# Fitting an antibody to elongation factor 1-beta

How can an antibody cover exposed hydrophobic side chains while satisfying the charges and backbone groups beside them? This site on elongation factor 1-beta from a Thermoplasmatota archaeon poses that problem, mixing phenylalanine, methionine and leucine with acids and lysines. All structures and outcomes here are computed predictions, not measurements.

Target: MSEVMMVYKVMPDGTESDLDHIKREIKKTVEKHGTFKGSSEEKVAFGLKAIVAKLVVPDEGGIVDKIEEELKGIEEVQSVSAEDVTLID

Starting antibody Fv: VH: EVQLQQSGPELVKPGASVKISCKTSGYSDALQYDYWVKQSLGKSLEWIGGNDIKTDKTTYKQFFKGKATLTVDKSSSTAYMELRSLTSEDSAVYYCARVEITPHTQESFWGQGTSVTVSS VL: DIVMTQSQKFMSTSVGDRVSVTCKSSQNVDKVVAWYQQKPGQSPKALIYSASNRESGVPDHFTGSGSGTDFTLTISNVQSADLAEYFCQQTDELPSTFGGGTKLEIK

Computed backbone of the complex, before any changes:
Amino acid sequence: MSEVMMVYKVMPDGTESDLDHIKREIKKTVEKHGTFKGSSEEKVAFGLKAIVAKLVVPDEGGIVDKIEEELKGIEEVQSVSAEDVTLID
Amino acid sequence: EVQLQQSGPELVKPGASVKISCKTSGYSDALQYDYWVKQSLGKSLEWIGGNDIKTDKTTYKQFFKGKATLTVDKSSSTAYMELRSLTSEDSAVYYCARVEITPHTQESFWGQGTSVTVSS
Amino acid sequence: DIVMTQSQKFMSTSVGDRVSVTCKSSQNVDKVVAWYQQKPGQSPKALIYSASNRESGVPDHFTGSGSGTDFTLTISNVQSADLAEYFCQQTDELPSTFGGGTKLEIK
């Protein structure tokens, strides 16, 4: 079964967002679909930080968009983007 | 091309106050940070302070606390900086700037500058 | 406050040359550095964010590099239109701070 390694960048609402809470919700969301590989904080500008999440899931049609929409549903998340999508045979 | 429109030049007496306006392109779901910069003739850029648009948090450089007051009127898409108790050392060009941030990009927008001259 | 130092206040070069403008921060600012171009009589124009990313519409002969405390803006194949002053800015911590500027003169 083919798998996809994905990296998502998750932008919080602002400088006061609870990053630990968002990280926990990302992990919970990802684990519904596959394997959570970790998350880290990335400094952006002016005190804003992004969360970079790595995961591996089965290669299913629409999986990238489905996970993206679920991550966007997390409280205090402004936006989400898939930054890297790599097919693993 | 200027994307932030600032109010016009100010010629004022010492001790007066001025309020500079900065009309933006509006407020959106993108992350937006507005800030102000002072540039005296022949000198570098000095960061005055800024606003996190989503949270309304304002941060000032210590030197400018008490000199500058930053406000945002979201209904008119206008940011303001009031400078009080003006002296000749406040004579400078003042810029407003906005940074818009998405997961993929950052874009910066600058006003054309507002000259403030405090003198005679 | 974080001090940003541009040790080269003036640089002179010729069209077609490659020039590097340097910037050093007083502490580790990760990659959270921007570069600006200011032509005479104009407002600053952003070139680079996050040390190495060009903003939209910025020519690819502008290249940013560095992390930590040492940052470089490289202008390859310098053109007469590149006559300007160049500033670095750290946006890692508030208050944000600018370097003192480097004025590029083109012979």

HC and LC mark the antibody's heavy and light chains, and residues without a prefix belong to the target. Numbering is sequential along each chain. The starting antibody is the first lead.

## Candidate 1

The mutations are HC K to R at position 54 and LC V to I at position 32. The lysine rests against the target's D13, the valine against K43.

Modeling suggests that the antibody retains about the same affinity. HC R54 adds a salt bridge to D13 and a hydrogen bond to Q78, while LC I32 extends to V44 and A45. Exposed polar contacts may gain little over contact with water. Neither mutation is kept.

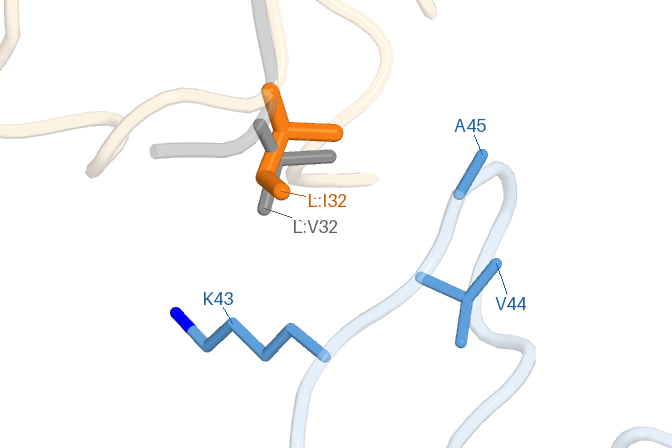
LC V (gray) to I (orange) at position 32, with target residues K43, V44 and A45 in blue. The close-ups each come from a single predicted structure, whose polar contacts are dashed; some don't hold up in repeat predictions, and the text doesn't count them.

## Candidate 2

LC V to F at position 32 puts an aromatic ring where valine touches K43.

The bottom line is essentially unaffected binding in the prediction. The ring meets K43 and V44, but HC L31 loses M11 and Q78, and LC T91 loses A45. Gains and losses may cancel, and valine stays.

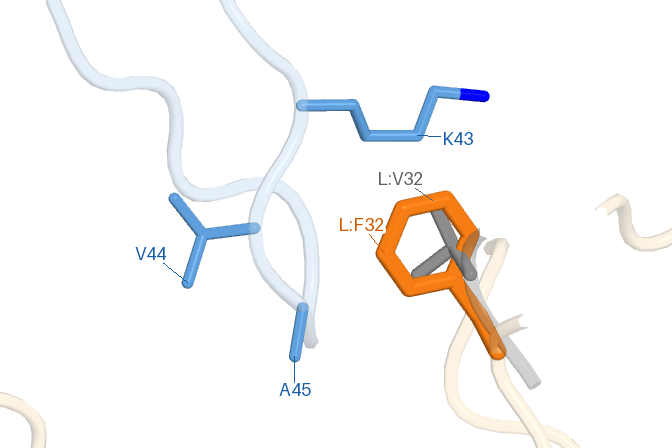
LC V to F at position 32, beside target K43, V44 and A45.

## Candidate 3

HC T to I at position 58 accompanies LC K to D at position 31. Neither original residue steadily contacts the target.

Were the antibody to take on both, the expected result would be little change in binding. Neither replacement engages the target, and a new salt bridge from LC D30 to K43 brings no evident benefit. The current lead stands.

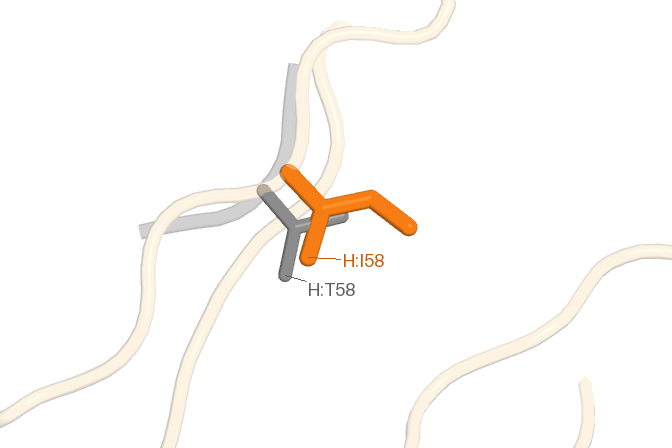
HC T to I at position 58, with no target residue near enough to draw.

## Candidate 4

The first HC loop receives L to D at position 31 and Y to F at position 33. The leucine touches M11, D13, L48 and Q78, and the tyrosine lies against F46.

With both acquired, the complex is predicted to be more stable, and this becomes the current lead. HC D31 keeps only L48 and Q78, while HC F33 still meets F46. Shedding a hydroxyl may suit that hydrophobic neighbor, though this pair alone cannot assign credit.

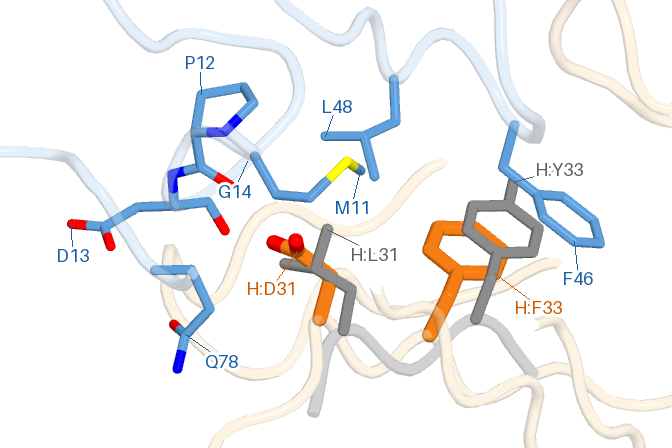
HC L to D at position 31 and Y to F at position 33, with target M11, D13, F46, L48 and Q78.

## Candidate 5

HC Q to Y at position 106 joins LC V to D at position 32. The glutamine hydrogen-bonds to the V44 backbone, and the valine touches K43 and A45.

The thing to know is that this pair leaves the modeled interaction about as strong. HC Y106 trades the hydrogen bond for contact with A45, perhaps an even exchange, while LC D32 only grazes K43 and V44. Neither is carried forward.

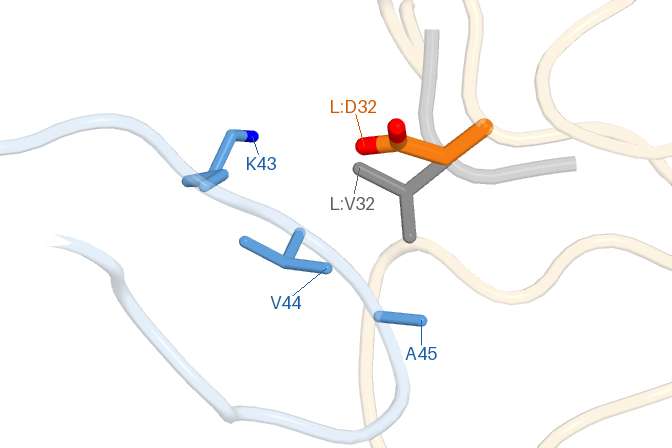
LC V to D at position 32, near target K43, V44 and A45.

## Candidate 6

The HC mutations are D to I at position 52 and I to L at position 101. The aspartate hydrogen-bonds to the T15 backbone, and the isoleucine sits against V44 and L48.

Modeling suggests a large loss of affinity, so both are dropped. HC I52 touches T15 and L48 but cannot supply the hydrogen bond, and HC L101 merely brushes V44, A45 and L48. Lost polar pairing, poorer shape fit or both could be responsible.

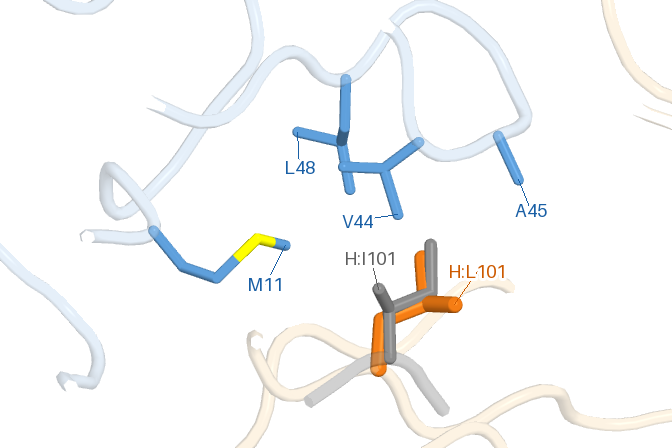
HC I to L at position 101, with target M11, V44, A45 and L48.

## Candidate 7

HC D to T at position 31 replaces an acid that contacts L48 and Q78.

The bottom line is improved predicted binding, making this the current lead. HC T31 touches M11, D13 and L48 and hydrogen-bonds to the P12 backbone. A small, neutral side chain probably sits more comfortably near the acidic D13.

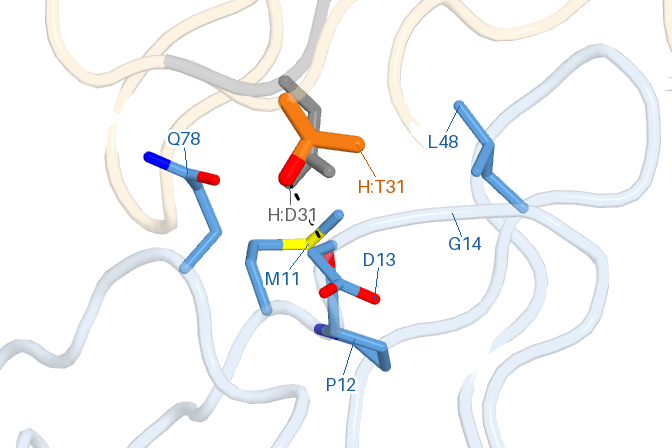
HC D to T at position 31, with target M11, P12, D13, L48 and Q78.

## Candidate 8

HC P to A at position 103 removes a ring that lies against K9, M11, S79, V80 and S81.

Were the antibody to adopt it, computed binding would hardly change. Unlike proline, alanine has a backbone NH, and HC A103 gains a backbone hydrogen bond to S79 while losing M11. The trade appears even, and proline stays.

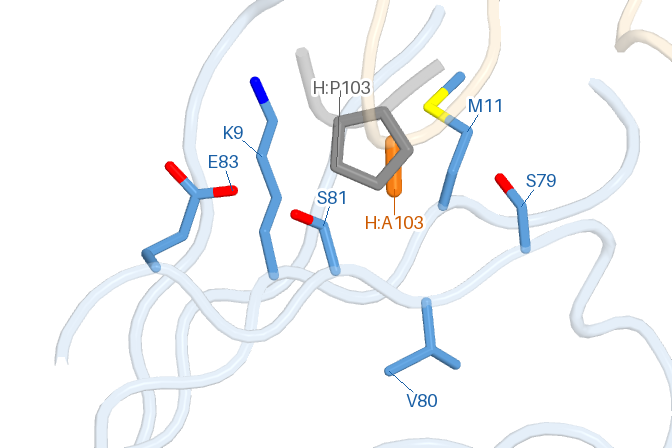
HC P to A at position 103, with target K9, M11, S79, V80 and S81.

## Candidate 9

The HC takes T to I at position 55 and P to I at position 103. The threonine touches E16, and the proline covers K9, M11 and S79 through S81.

Assuming both changes, the complex is expected to be less stable, so the current lead stands. HC I55 still meets E16, but HC I103 loses S79, and HC T31 lets go of M11, P12 and D13. Added bulk may displace the first HC loop.

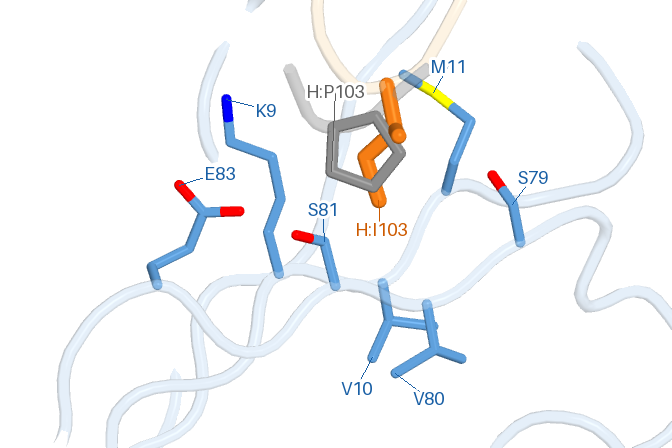
HC P to I at position 103, with target K9, M11, S79, V80 and S81.

## Candidate 10

HC T to A at position 31 is paired with HC P to A at position 103. The threonine contacts M11, D13, L48 and the P12 backbone, while the proline covers K9, M11 and S79 through S81.

The thing to know is that this pair strengthens the predicted interaction and becomes the current lead. HC A31 has no steady contact, but HC Q32 now touches L48, and both it and HC K54 hydrogen-bond to the D13 backbone. HC A103 again bonds to S79. Since that mutation was neutral alone, shrinking HC position 31 seems to matter, perhaps by letting its neighbors settle, though the alanines may cooperate.

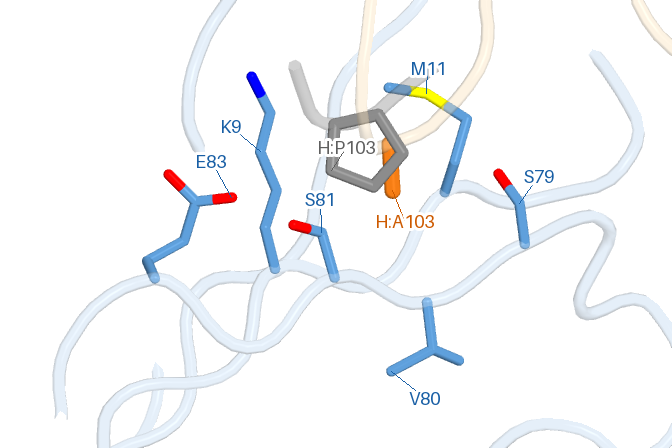
HC P to A at position 103, beside target K9, M11, S79, V80 and S81.

## Candidate 11

HC F to Y at position 33 returns a hydroxyl to the ring contacting F46.

Modeling suggests that the antibody loses affinity, so phenylalanine stays. HC Y33 still meets F46, but HC Q32 and HC K54 lose their bonds to the D13 backbone. Accommodating the hydroxyl may shift the surrounding loops.

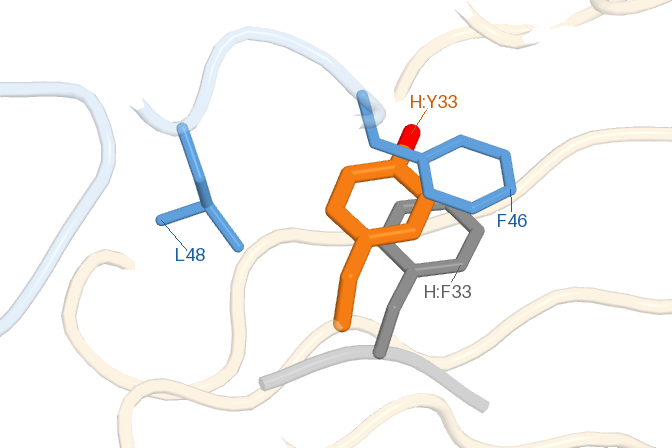
HC F to Y at position 33, with target F46 and L48.

## Candidate 12

LC V to F at position 32 is tried on the current lead, where valine touches K43 and A45.

The bottom line is much poorer predicted binding, and valine stays. The ring meets K43 and V44 as before, but HC Q32 and HC K54 release the D13 backbone. This mutation was neutral in candidate 2, so its cost probably comes from disturbing an arrangement the starting antibody lacked.

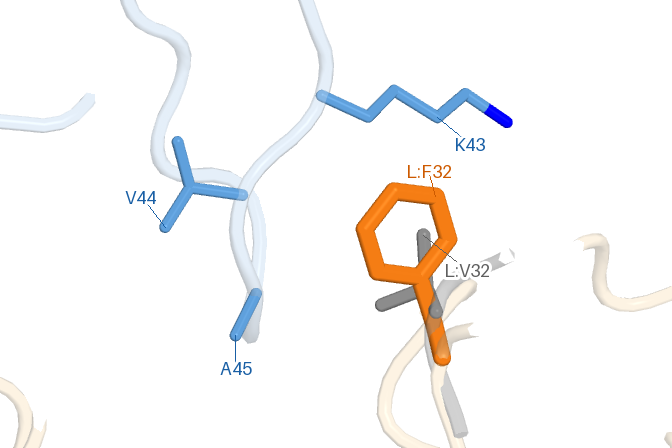
LC V to F at position 32, with target K43, V44 and A45.

## Candidate 13

HC D to E at position 29 lengthens a residue whose backbone hydrogen-bonds to Q78.

Were the antibody to take this on, modeled binding would stay about the same. HC E29 only skims Q78, suggesting that the bond is dispensable. The current lead is unchanged.

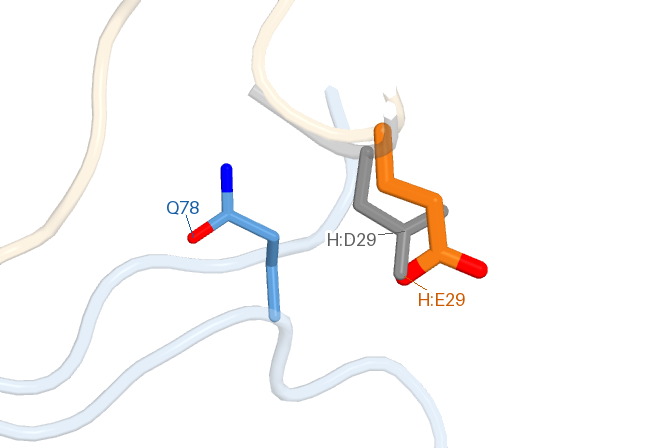
HC D to E at position 29, near target Q78.

## Candidate 14

HC D to G at position 29 strips the side chain from that same partner of Q78.

With glycine in place, the complex is predicted to be less stable, so aspartate stays. The Q78 bond survives, yet HC Q32 and HC K54 lose the D13 backbone. Glycine's flexibility may loosen a loop that either acid supports.

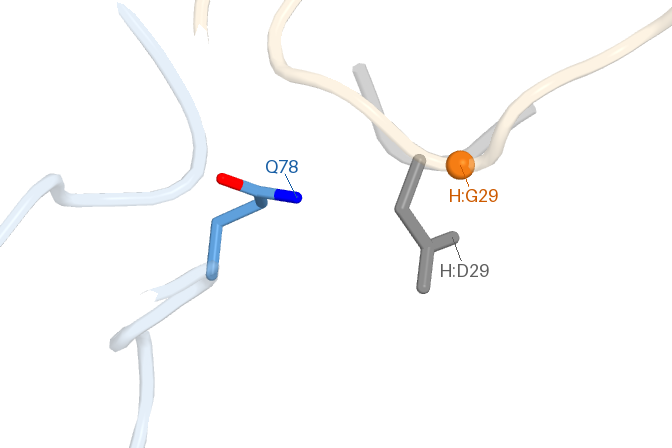
HC D to G at position 29, near target Q78.

## Candidate 15

The HC mutations are T to S at position 55 and A to P at position 103. The threonine touches E16, while the alanine contacts K9 and S79 through S81, with a backbone bond to S79.

The thing to know is that this pair greatly weakens the computed interaction and is discarded. HC S55 scarcely reaches E16, and HC P103 regains M11 but forfeits the S79 bond. The bonds to D13 and from HC I101 to Q78 also vanish. Proline was tolerated alongside HC T31, so the cause may be its new context, the serine or both.

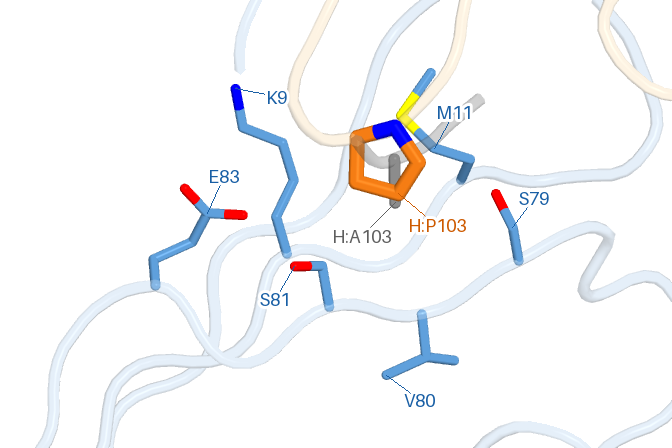
HC A to P at position 103, with target K9, M11, S79, V80 and S81.

## Candidate 16

HC F to Y at position 33 comes with LC D to E at position 30. The original residues touch F46 and K43, respectively.

Modeling suggests reduced affinity, and neither is kept. LC E30 forms a salt bridge with K43 and HC Y33 retains F46, but the D13 backbone bonds disappear. The resemblance to candidate 11 points to the tyrosine.

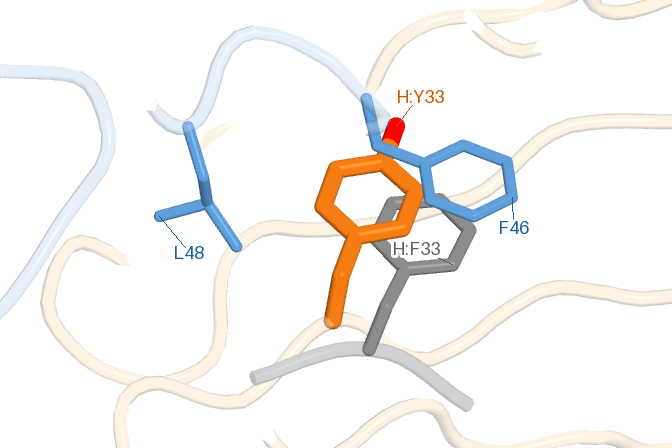
HC F to Y at position 33, beside target F46 and L48.

## Candidate 17

The HC takes K to N at position 54 and H to T at position 104. The lysine hydrogen-bonds to the D13 backbone, the histidine to S81 and the V80 backbone.

The bottom line is far poorer predicted binding, and the current lead stands. HC N54 preserves its bond, whereas HC T104 hardly reaches S81. HC Q32 loses D13 and L48, and HC I101 loses Q78. Removing histidine is the likelier cause, although neither mutation is tested alone.

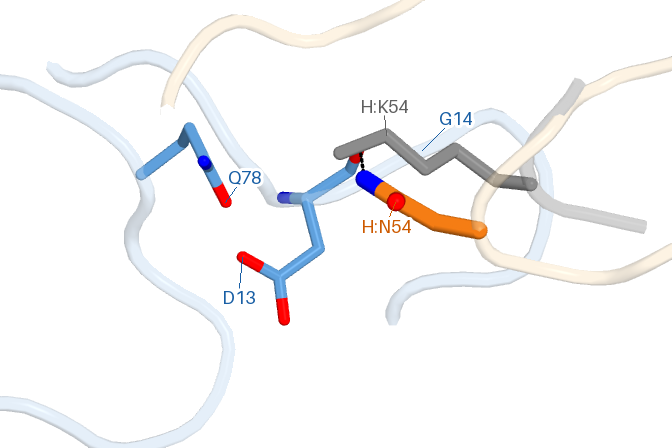
HC K to N at position 54, with target D13, G14 and Q78.

## What this target wants from a binder

The best design is candidate 10, predicted to bind far better than the start, with a confidently modeled interface. It carries HC L to A at position 31, Y to F at position 33 and P to A at position 103.

Final antibody Fv: VH: EVQLQQSGPELVKPGASVKISCKTSGYSDAAQFDYWVKQSLGKSLEWIGGNDIKTDKTTYKQFFKGKATLTVDKSSSTAYMELRSLTSEDSAVYYCARVEITAHTQESFWGQGTSVTVSS VL: DIVMTQSQKFMSTSVGDRVSVTCKSSQNVDKVVAWYQQKPGQSPKALIYSASNRESGVPDHFTGSGSGTDFTLTISNVQSADLAEYFCQQTDELPSTFGGGTKLEIK

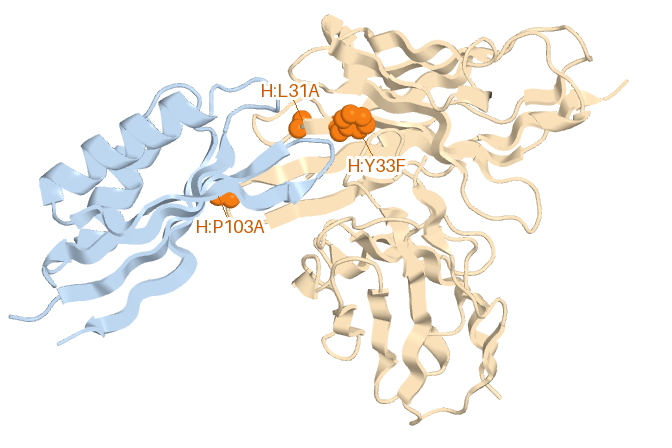
The final complex, with the target pale blue, the antibody pale orange and side chains that differ from the start as orange spheres.

The predictions favor a largely hydrophobic enclosure for F46, built from HC F33, HC Y35, HC V99, LC T91 and LC L94, with phenylalanine preferred to tyrosine at HC position 33. They also favor alanines at HC positions 31 and 103 together, where HC Q32 and HC K54 bond to the D13 backbone and HC A103 bonds to S79.

Paired mutations suggest, less firmly, keeping polar HC D52 for T15, branched HC I101 for M11, V44 and L48, and hydrogen-bonding HC H104 for V80 and S81. In this setting, the predictions disfavor glycine at HC position 29 and phenylalanine at LC position 32. Extra salt bridges to D13 or K43 bring no evident gain, so preserving close fit and backbone hydrogen bonds looks more useful than adding charge pairs.